Biochemist: A loop tyrosine on odorant-binding protein 14, from Chrysopinae lacewings, lies against the first helix of a 63-residue, three-helix minibinder.

The target sequence is MKYFTIVILLISFGYFNPILGDDDMQDIPVPMCCGDATYTITKEYIEGARVCEKDLPAYDSEDKLSGLKLGACFGECLGNLEKVLDGKNLVKENYFAYIKRMITDKNYDVFSKTIESSYDGCMKQVTDEIKNYDTIKCDLTFLGMLLCTSNRVLTECPPDKAVKDDFCNRSLDASKSINSTLAAIMGN

The binder starts as MSKERRYRYFIRMNLIIHFLLPQFVGMTREELRDFVAKAFPDLDDDEVDELTDEVRRFLAPFR

Structural biologist: That tyrosine is the target's Y39. All structures and binding outcomes here are computed, not measured. Each design is compared with the reference, the best one so far.

Biochemist: Is the L21F+Q23E+K38R variant a stronger binder than the starting design?

Structural biologist: No, it is predicted to be weaker. In helix 1, F21 keeps leucine's contacts with target L147 and I178, but E23 loses target V30 and the hydrogen bond to P31's backbone. Glutamate lacks glutamine's amide donor, which may matter. In helix 2, R38 only grazes target I28.

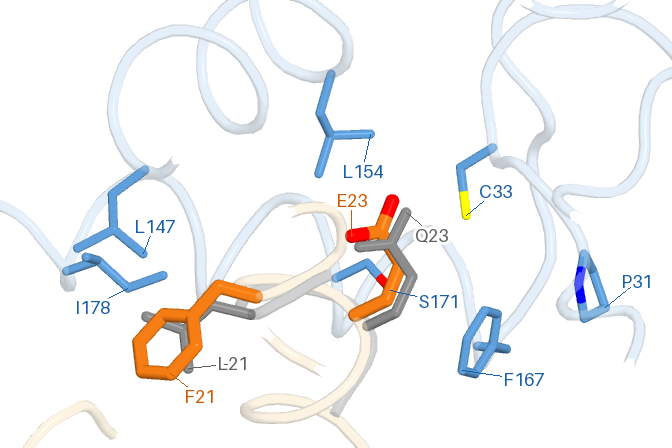
Q23E and L21F near target P31, L147, F167 and I178, with old side chains gray, new ones orange and target residues blue. In every panel, a dashed line is a polar contact in that particular model; the discussion ignores those that don't recur across predictions.

Biochemist: So if I introduce L15F+M27R+P61F, does binding go down?

Structural biologist: Yes, predicted binding drops sharply, and no reliable pose emerges. In the reference, helix 1's L15 lies against target A49 and F74, loop residue M27 meets target F167, and helix 3's P61 has no lasting contact. Extra bulk at 15 or charge at 27 might disrupt the fit, but without a pose that is speculation.

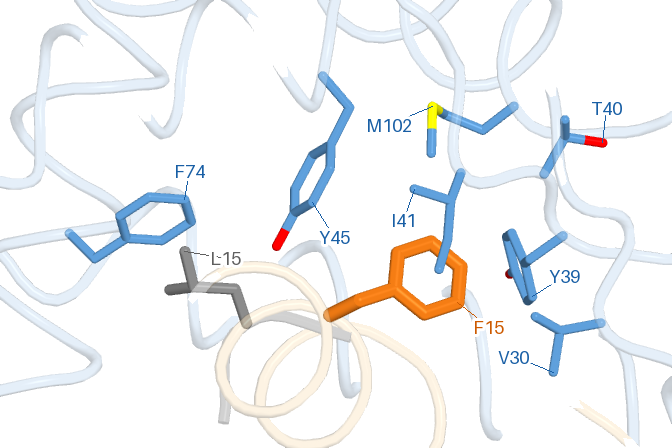
L15F among target Y39, I41, Y45 and F74.

Biochemist: Tell me whether L20K+K38R+F62Q affects how the binder binds the target.

Structural biologist: It doesn't appear to, in the prediction. K20 touches target V30 and Y39 as leucine does, presumably through its hydrocarbon stem, and R38 keeps target I28. At the end of helix 3, Q62 gives up phenylalanine's contact with target I185, which binder F58 picks up.

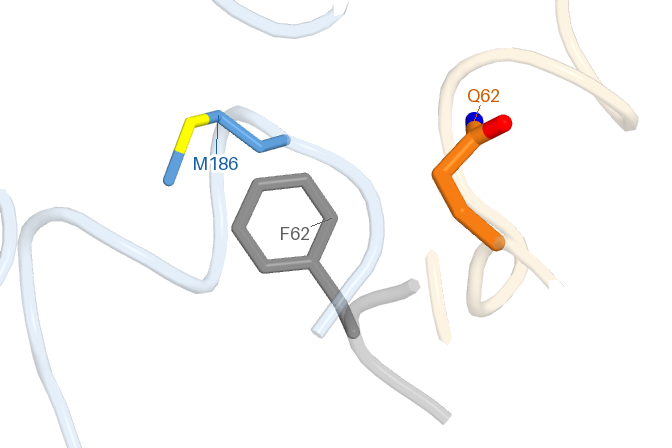
F62Q near target M186, with the old binder laid onto the new pose.

Biochemist: Would N14F+V25W+F40H make the binder better?

Structural biologist: Probably not; it looks worse in the model. In helix 1, F14 settles against target G71 and F74, where asparagine makes little contact. However, W25 keeps only I178 of valine's target partners, losing A174, and loop residue H40 leaves target M25. Binder L21 also loses target I178, so the tryptophan may crowd its neighbours.

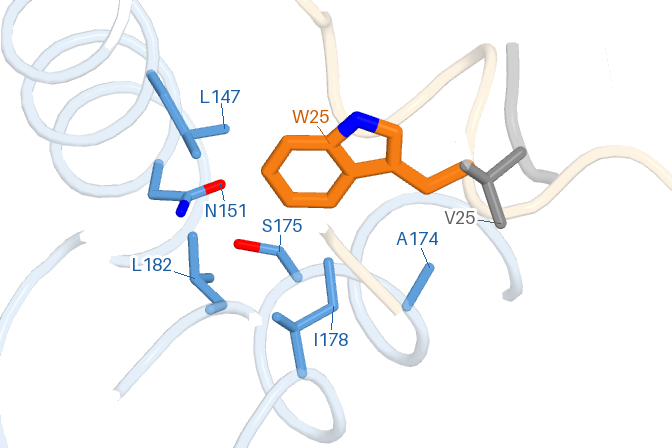
V25W near target L147, A174, I178 and L182.

Biochemist: Is the E31P+A39G+E54R variant a stronger binder than the reference?

Structural biologist: No, it is predicted to be much weaker, with no dependable pose. In the reference, helix 2's E31 forms a salt bridge with target R170, A39 bonds backbone to backbone with target Q26, and helix 3's E54 grazes target Y59. Proline removes that bridging charge, and both proline and glycine could unsettle helix 2.

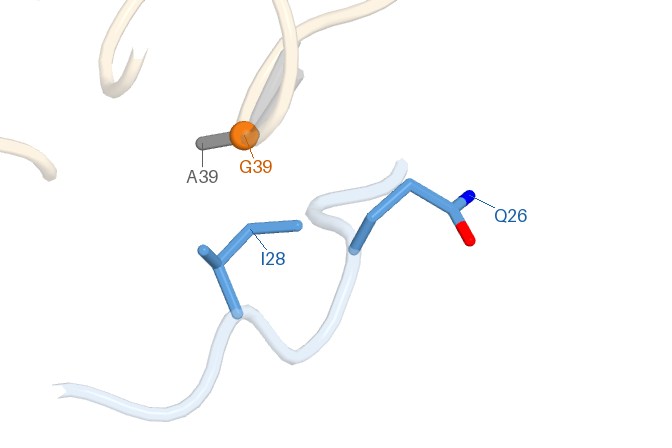
A39G near target Q26 and I28, with the variant laid onto the earlier design's pose.

Biochemist: So if I introduce T28S+D42L+P61A, does binding go down?

Structural biologist: No, it is expected to hold steady. In the loops, S28 brushes target R170 just as threonine does, while L42 rests on target D22 and D23, which aspartate hardly reaches. A61 only skims target I185. These positions look peripheral.

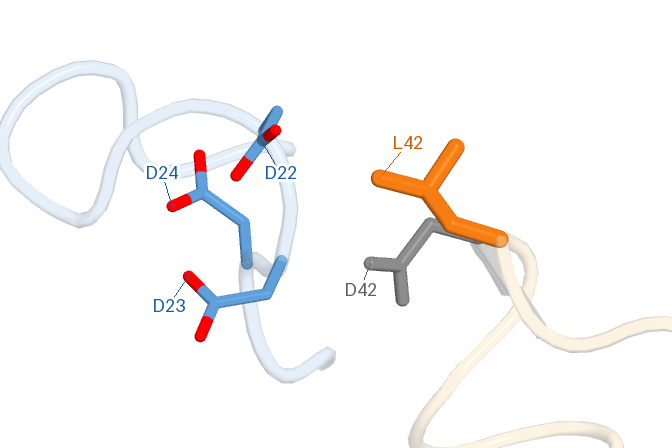
D42L beside target D22, D23 and D24.

Biochemist: Tell me whether Y9F+F19L+Q23L affects how the binder binds the target.

Structural biologist: It seems to: predicted binding weakens greatly. All three sit in helix 1. F9 lacks the hydroxyl that bonds to target D22's backbone, and L23 loses target V30 and the bond to P31. F19 reaches target Y39, I99, M102, I103 and S150, whereas L19 stays by Y39 and S150 but shifts toward Y45 and L146. Leucine may underfill this pocket, though the lost hydrogen bonds could also contribute.

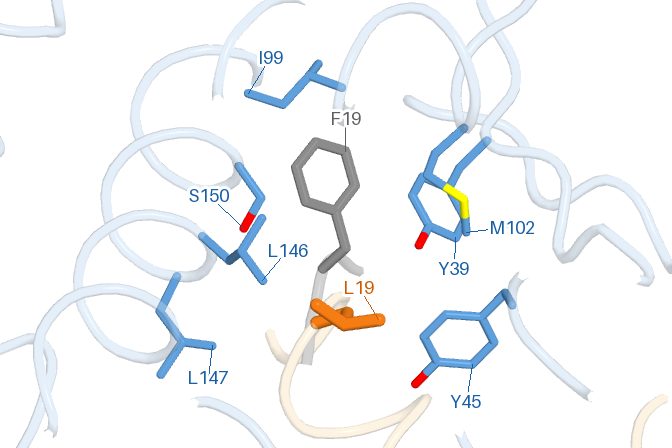
F19L among target Y39, Y45, I99, M102, L146 and S150.

Biochemist: Would Y7H+I16Y+G26A make the binder better?

Structural biologist: Probably, yes. Predicted binding improves, and this becomes the reference. All three are in helix 1. Y16 keeps isoleucine's contacts with target M25 and I41, adds V30 and Y39, and hydrogen-bonds to I28's backbone. A ring tipped with a hydroxyl seems suited to a loop offering both greasy side chains and free backbone groups. A26 retains glycine's backbone bond to target R170 and adds packing on R170 and S171. H7 trades tyrosine's contacts along target L56 to Y59 for L70. The credit can't be divided among them.

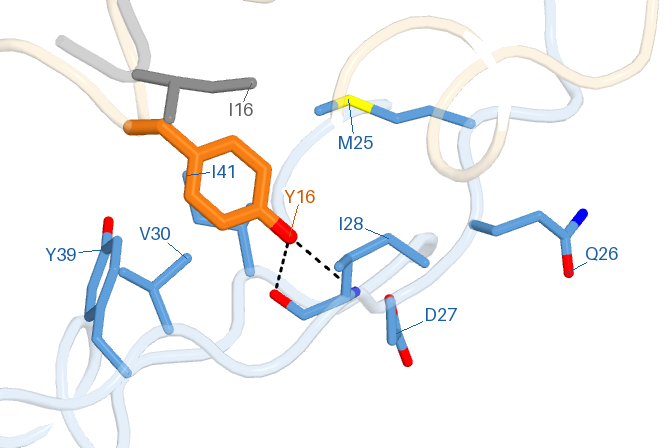
I16Y against target M25, I28, V30, Y39 and I41.

Biochemist: Is the F10V+F35E+A39L variant a stronger binder than the new reference?

Structural biologist: No, the model makes it weaker. V10, in helix 1, loses target Y59 and scarcely reaches L70. E35, in helix 2, puts a charge where phenylalanine covers target I28 and V30, and hardly touches either. L39 gains target I28 but loses the backbone bond to Q26. Losing both rings plausibly leaves hydrophobic surface uncovered.

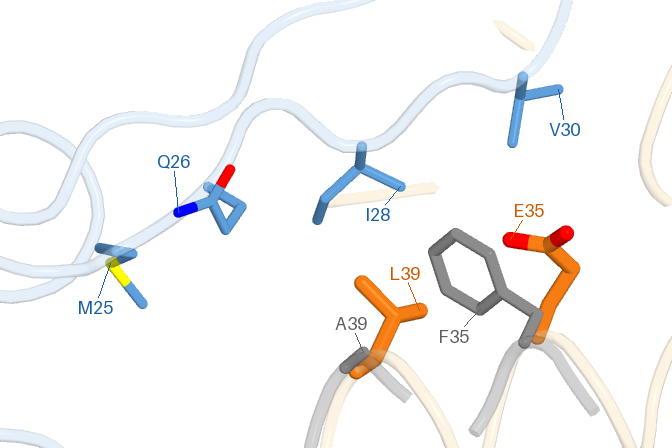
A39L and F35E beside target M25, Q26, I28 and V30.

Biochemist: So if I introduce I11V+H18N+K38R, does binding go down?

Structural biologist: No, predicted binding goes up, and these mutations carry forward into the reference. The contacts don't explain why. In helix 1, V11 still meets target E53, L56, L70 and F74, and N18 still meets target L143. R38 keeps target I28. The smaller residues might let helix 1 seat more comfortably, but that is a guess.

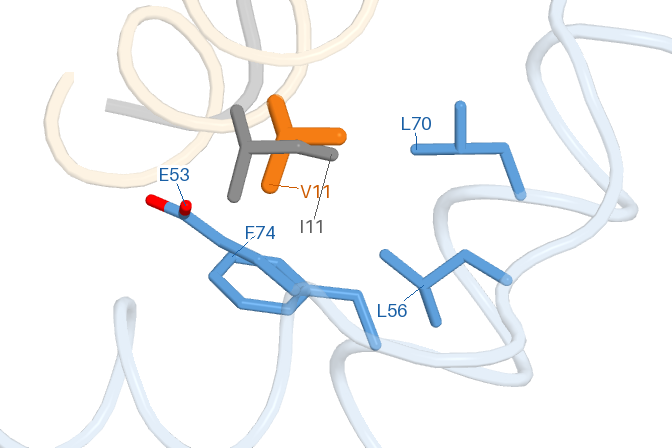
I11V among target E53, L56, L70 and F74.

Biochemist: Tell me whether L15Y+P22F+M27H affects how the binder binds the target.

Structural biologist: It seems to: modelled binding weakens. Y15 adds hydrogen bonds to target E53 and A49's backbone. F22, further along helix 1, extends beyond proline's target partners L154, S175 and I178 to S150, N151 and A174. H27 keeps target F167. Yet binder L21 and V25 both lose target I178, and binder Q23 loses its bond to target P31. The larger rings may gain contacts by displacing their neighbours.

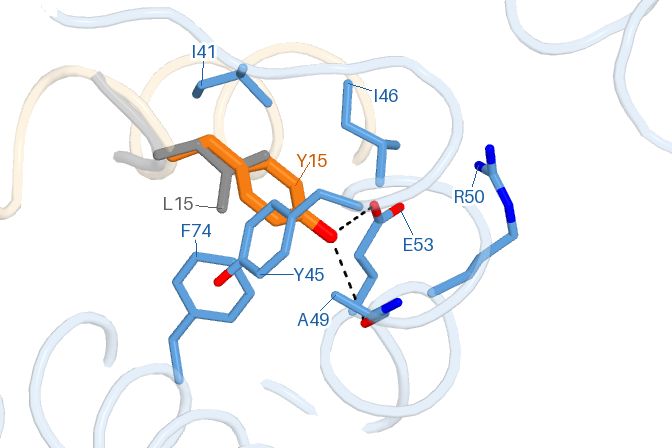
L15Y near target I41, Y45, A49, E53 and F74.

Biochemist: Would Y16Q+L21G+R38K make the binder better?

Structural biologist: Probably not; the prediction looks worse. Q16 keeps only target I41, giving up tyrosine's broad packing and its bonds to the backbone of target Q26 and I28. G21 has no side chain to reach target L147 and I178, while K38 still touches target I28. The emptied space at 16 and 21 is the likelier cause.

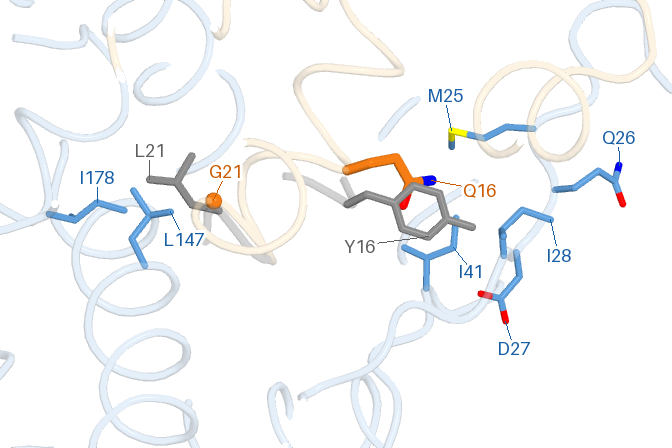
Y16Q and L21G near target M25, I28, I41, L147 and I178.

Biochemist: Is the L21V+R38L+E54N variant a stronger binder than the reference?

Structural biologist: No, it is computed to be weaker. V21 reaches target L147 but not I178, which binder V25 loses too. L38 keeps target I28 and adds I8, and N54 stays on target Y59. Leucine may be the best fit at 21, since phenylalanine, glycine and valine all appear in poorer designs, though never alone.

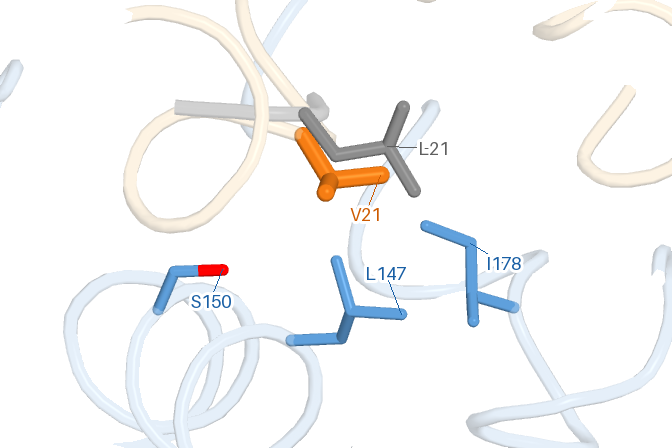
L21V near target L147, S150 and I178.

Biochemist: So if I introduce R12F+L15P+L20Q, does binding go down?

Structural biologist: Yes, it drops in the prediction. In helix 1, F12 gains target I46 and A49 but forfeits arginine's salt bridge with E53. P15 keeps only target Y45, losing M25, A49, F74 and the backbone bond to Y39; proline may also distort the helix. Q20 adds bonds to the backbone of target V30 and P31, apparently without making up the difference.

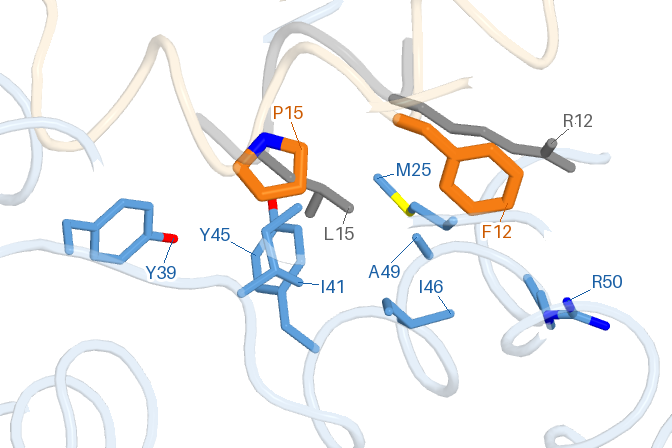
L15P and R12F near target M25, Y39, Y45, I46 and A49.

Biochemist: Tell me whether R12E+L20F+P22L affects how the binder binds the target.

Structural biologist: It seems to: predicted binding weakens markedly. R12 pairs with target E53 while sitting near the like charge of R50; E12 reverses that, pairing with R50 and facing E53. F20 keeps target V30 and Y39. L22 loses target L154 and gains N151 and A174. Binder F19 also loses target M32 and T149, hinting that added bulk shifts the helix.

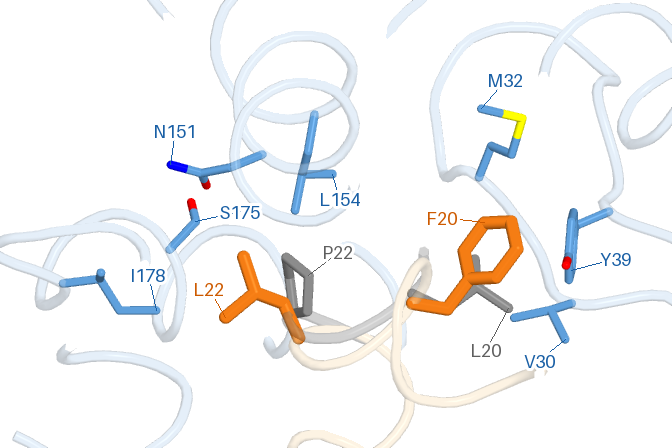
P22L and L20F near target V30, Y39, N151, L154 and I178.

Biochemist: Would L20M+P22A+F58Y make the binder better?

Structural biologist: Probably not; it looks unchanged in the model. M20 adds target M32 to V30 and Y39. A22 leaves target L154 and I178, touching only A174 and S175. In helix 3, Y58 keeps target G67 and adds packing and a backbone bond with Y59. Position 22 seems to tolerate a small residue, unless those gains mask a loss.

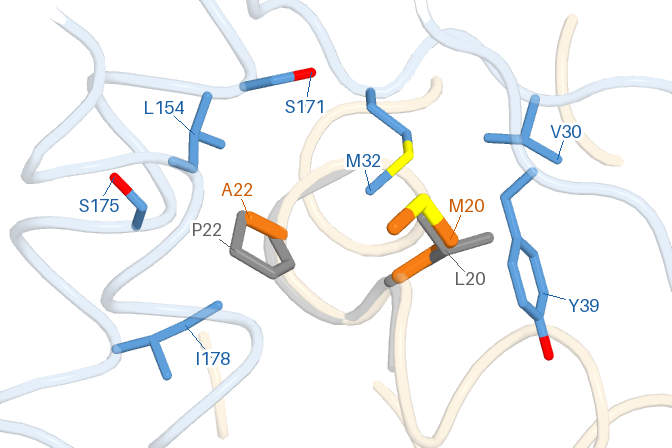
P22A and L20M near target V30, M32, Y39, L154 and S175.

Biochemist: Is the Y9R+F35M+F40L variant a stronger binder than the reference?

Structural biologist: No, it is expected to be weaker. Y9 only brushes target D23 in this reference, and R9 finds no stable partner. M35 keeps target V30 but loses I28, while L40 stays on target M25. A flat ring at 35 may span I28 and V30 better than a flexible chain does.

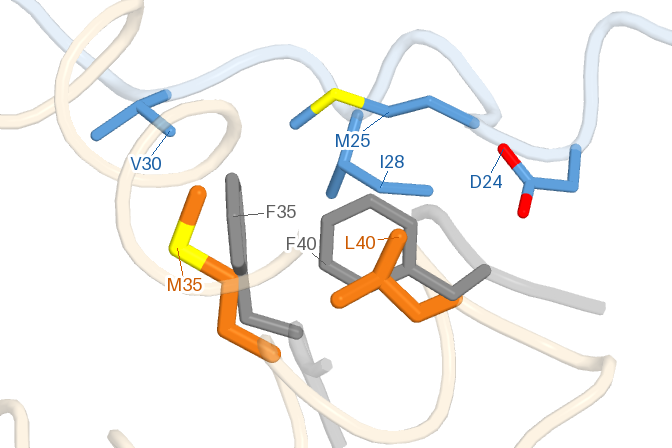
F35M and F40L near target M25, I28 and V30.

Biochemist: So if I introduce V11K+P22L+F35L, does binding go down?

Structural biologist: Yes, predicted binding drops steeply. K11 keeps target L56 and L70 but loses F74 and E53, forming no salt bridge; a charge probably suits this largely hydrophobic patch poorly. L22 adds target N151, and L35 loses target V30. Both designs with P22L fare very badly, consistent with crowding, though neither isolates it.

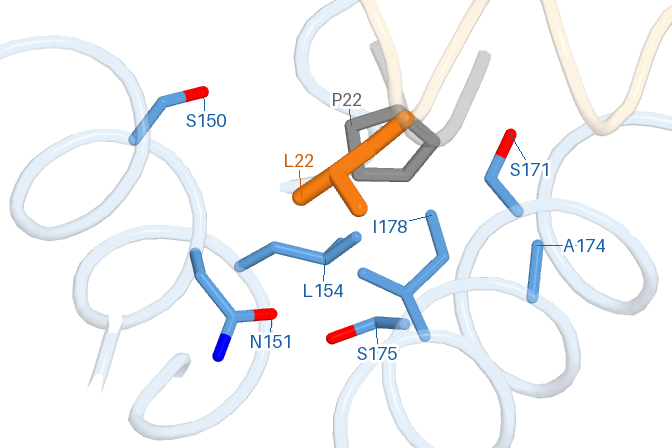
P22L among target N151, L154, S175 and I178.

Biochemist: Which design comes out best overall?

Structural biologist: The one carrying Y7H+I11V+I16Y+H18N+G26A+K38R. It is predicted to bind far better than the start, with a confidently modelled interface.

Its sequence is MSKERRHRYFVRMNLYINFLLPQFVAMTREELRDFVARAFPDLDDDEVDELTDEVRRFLAPFR

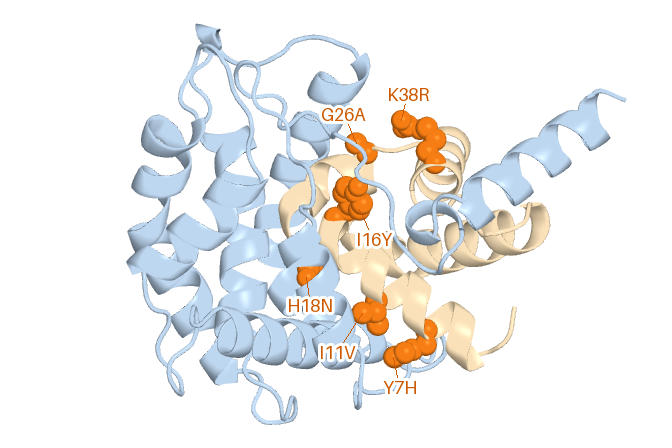
The final complex, with the target pale blue, the binder pale orange and side chains that differ from the start as orange spheres.

Biochemist: What does this target want from a binder?

Structural biologist: The predictions favor a closely fitted, mostly hydrophobic helix 1, although mutations come in groups, so each preference is an inference. They favor valine at 11 against target L56, L70 and F74, leucine at 15 by target Y45 and A49, and leucine at 21 across target L147 and I178. Rings suit 10, against target Y59 and L70, and 19, between target Y39 and I99. The target loop from M25 to M32 seems to want both packing and backbone hydrogen bonds, supplied by binder Y16 and Q23, with helix 2's F35 covering target I28 and V30. Binder A26 and E31 engage target R170, and binder R12 pairs with target E53.

Positions 20, 28, 42 and 62 look more forgiving. The predictions argue against bulk at 15, 22 and 25, charge at 11 and 35, shrinking 16, 19 or 21, and new prolines or glycines within the helices. Extra contacts seem to help little when they push neighbouring side chains off the target.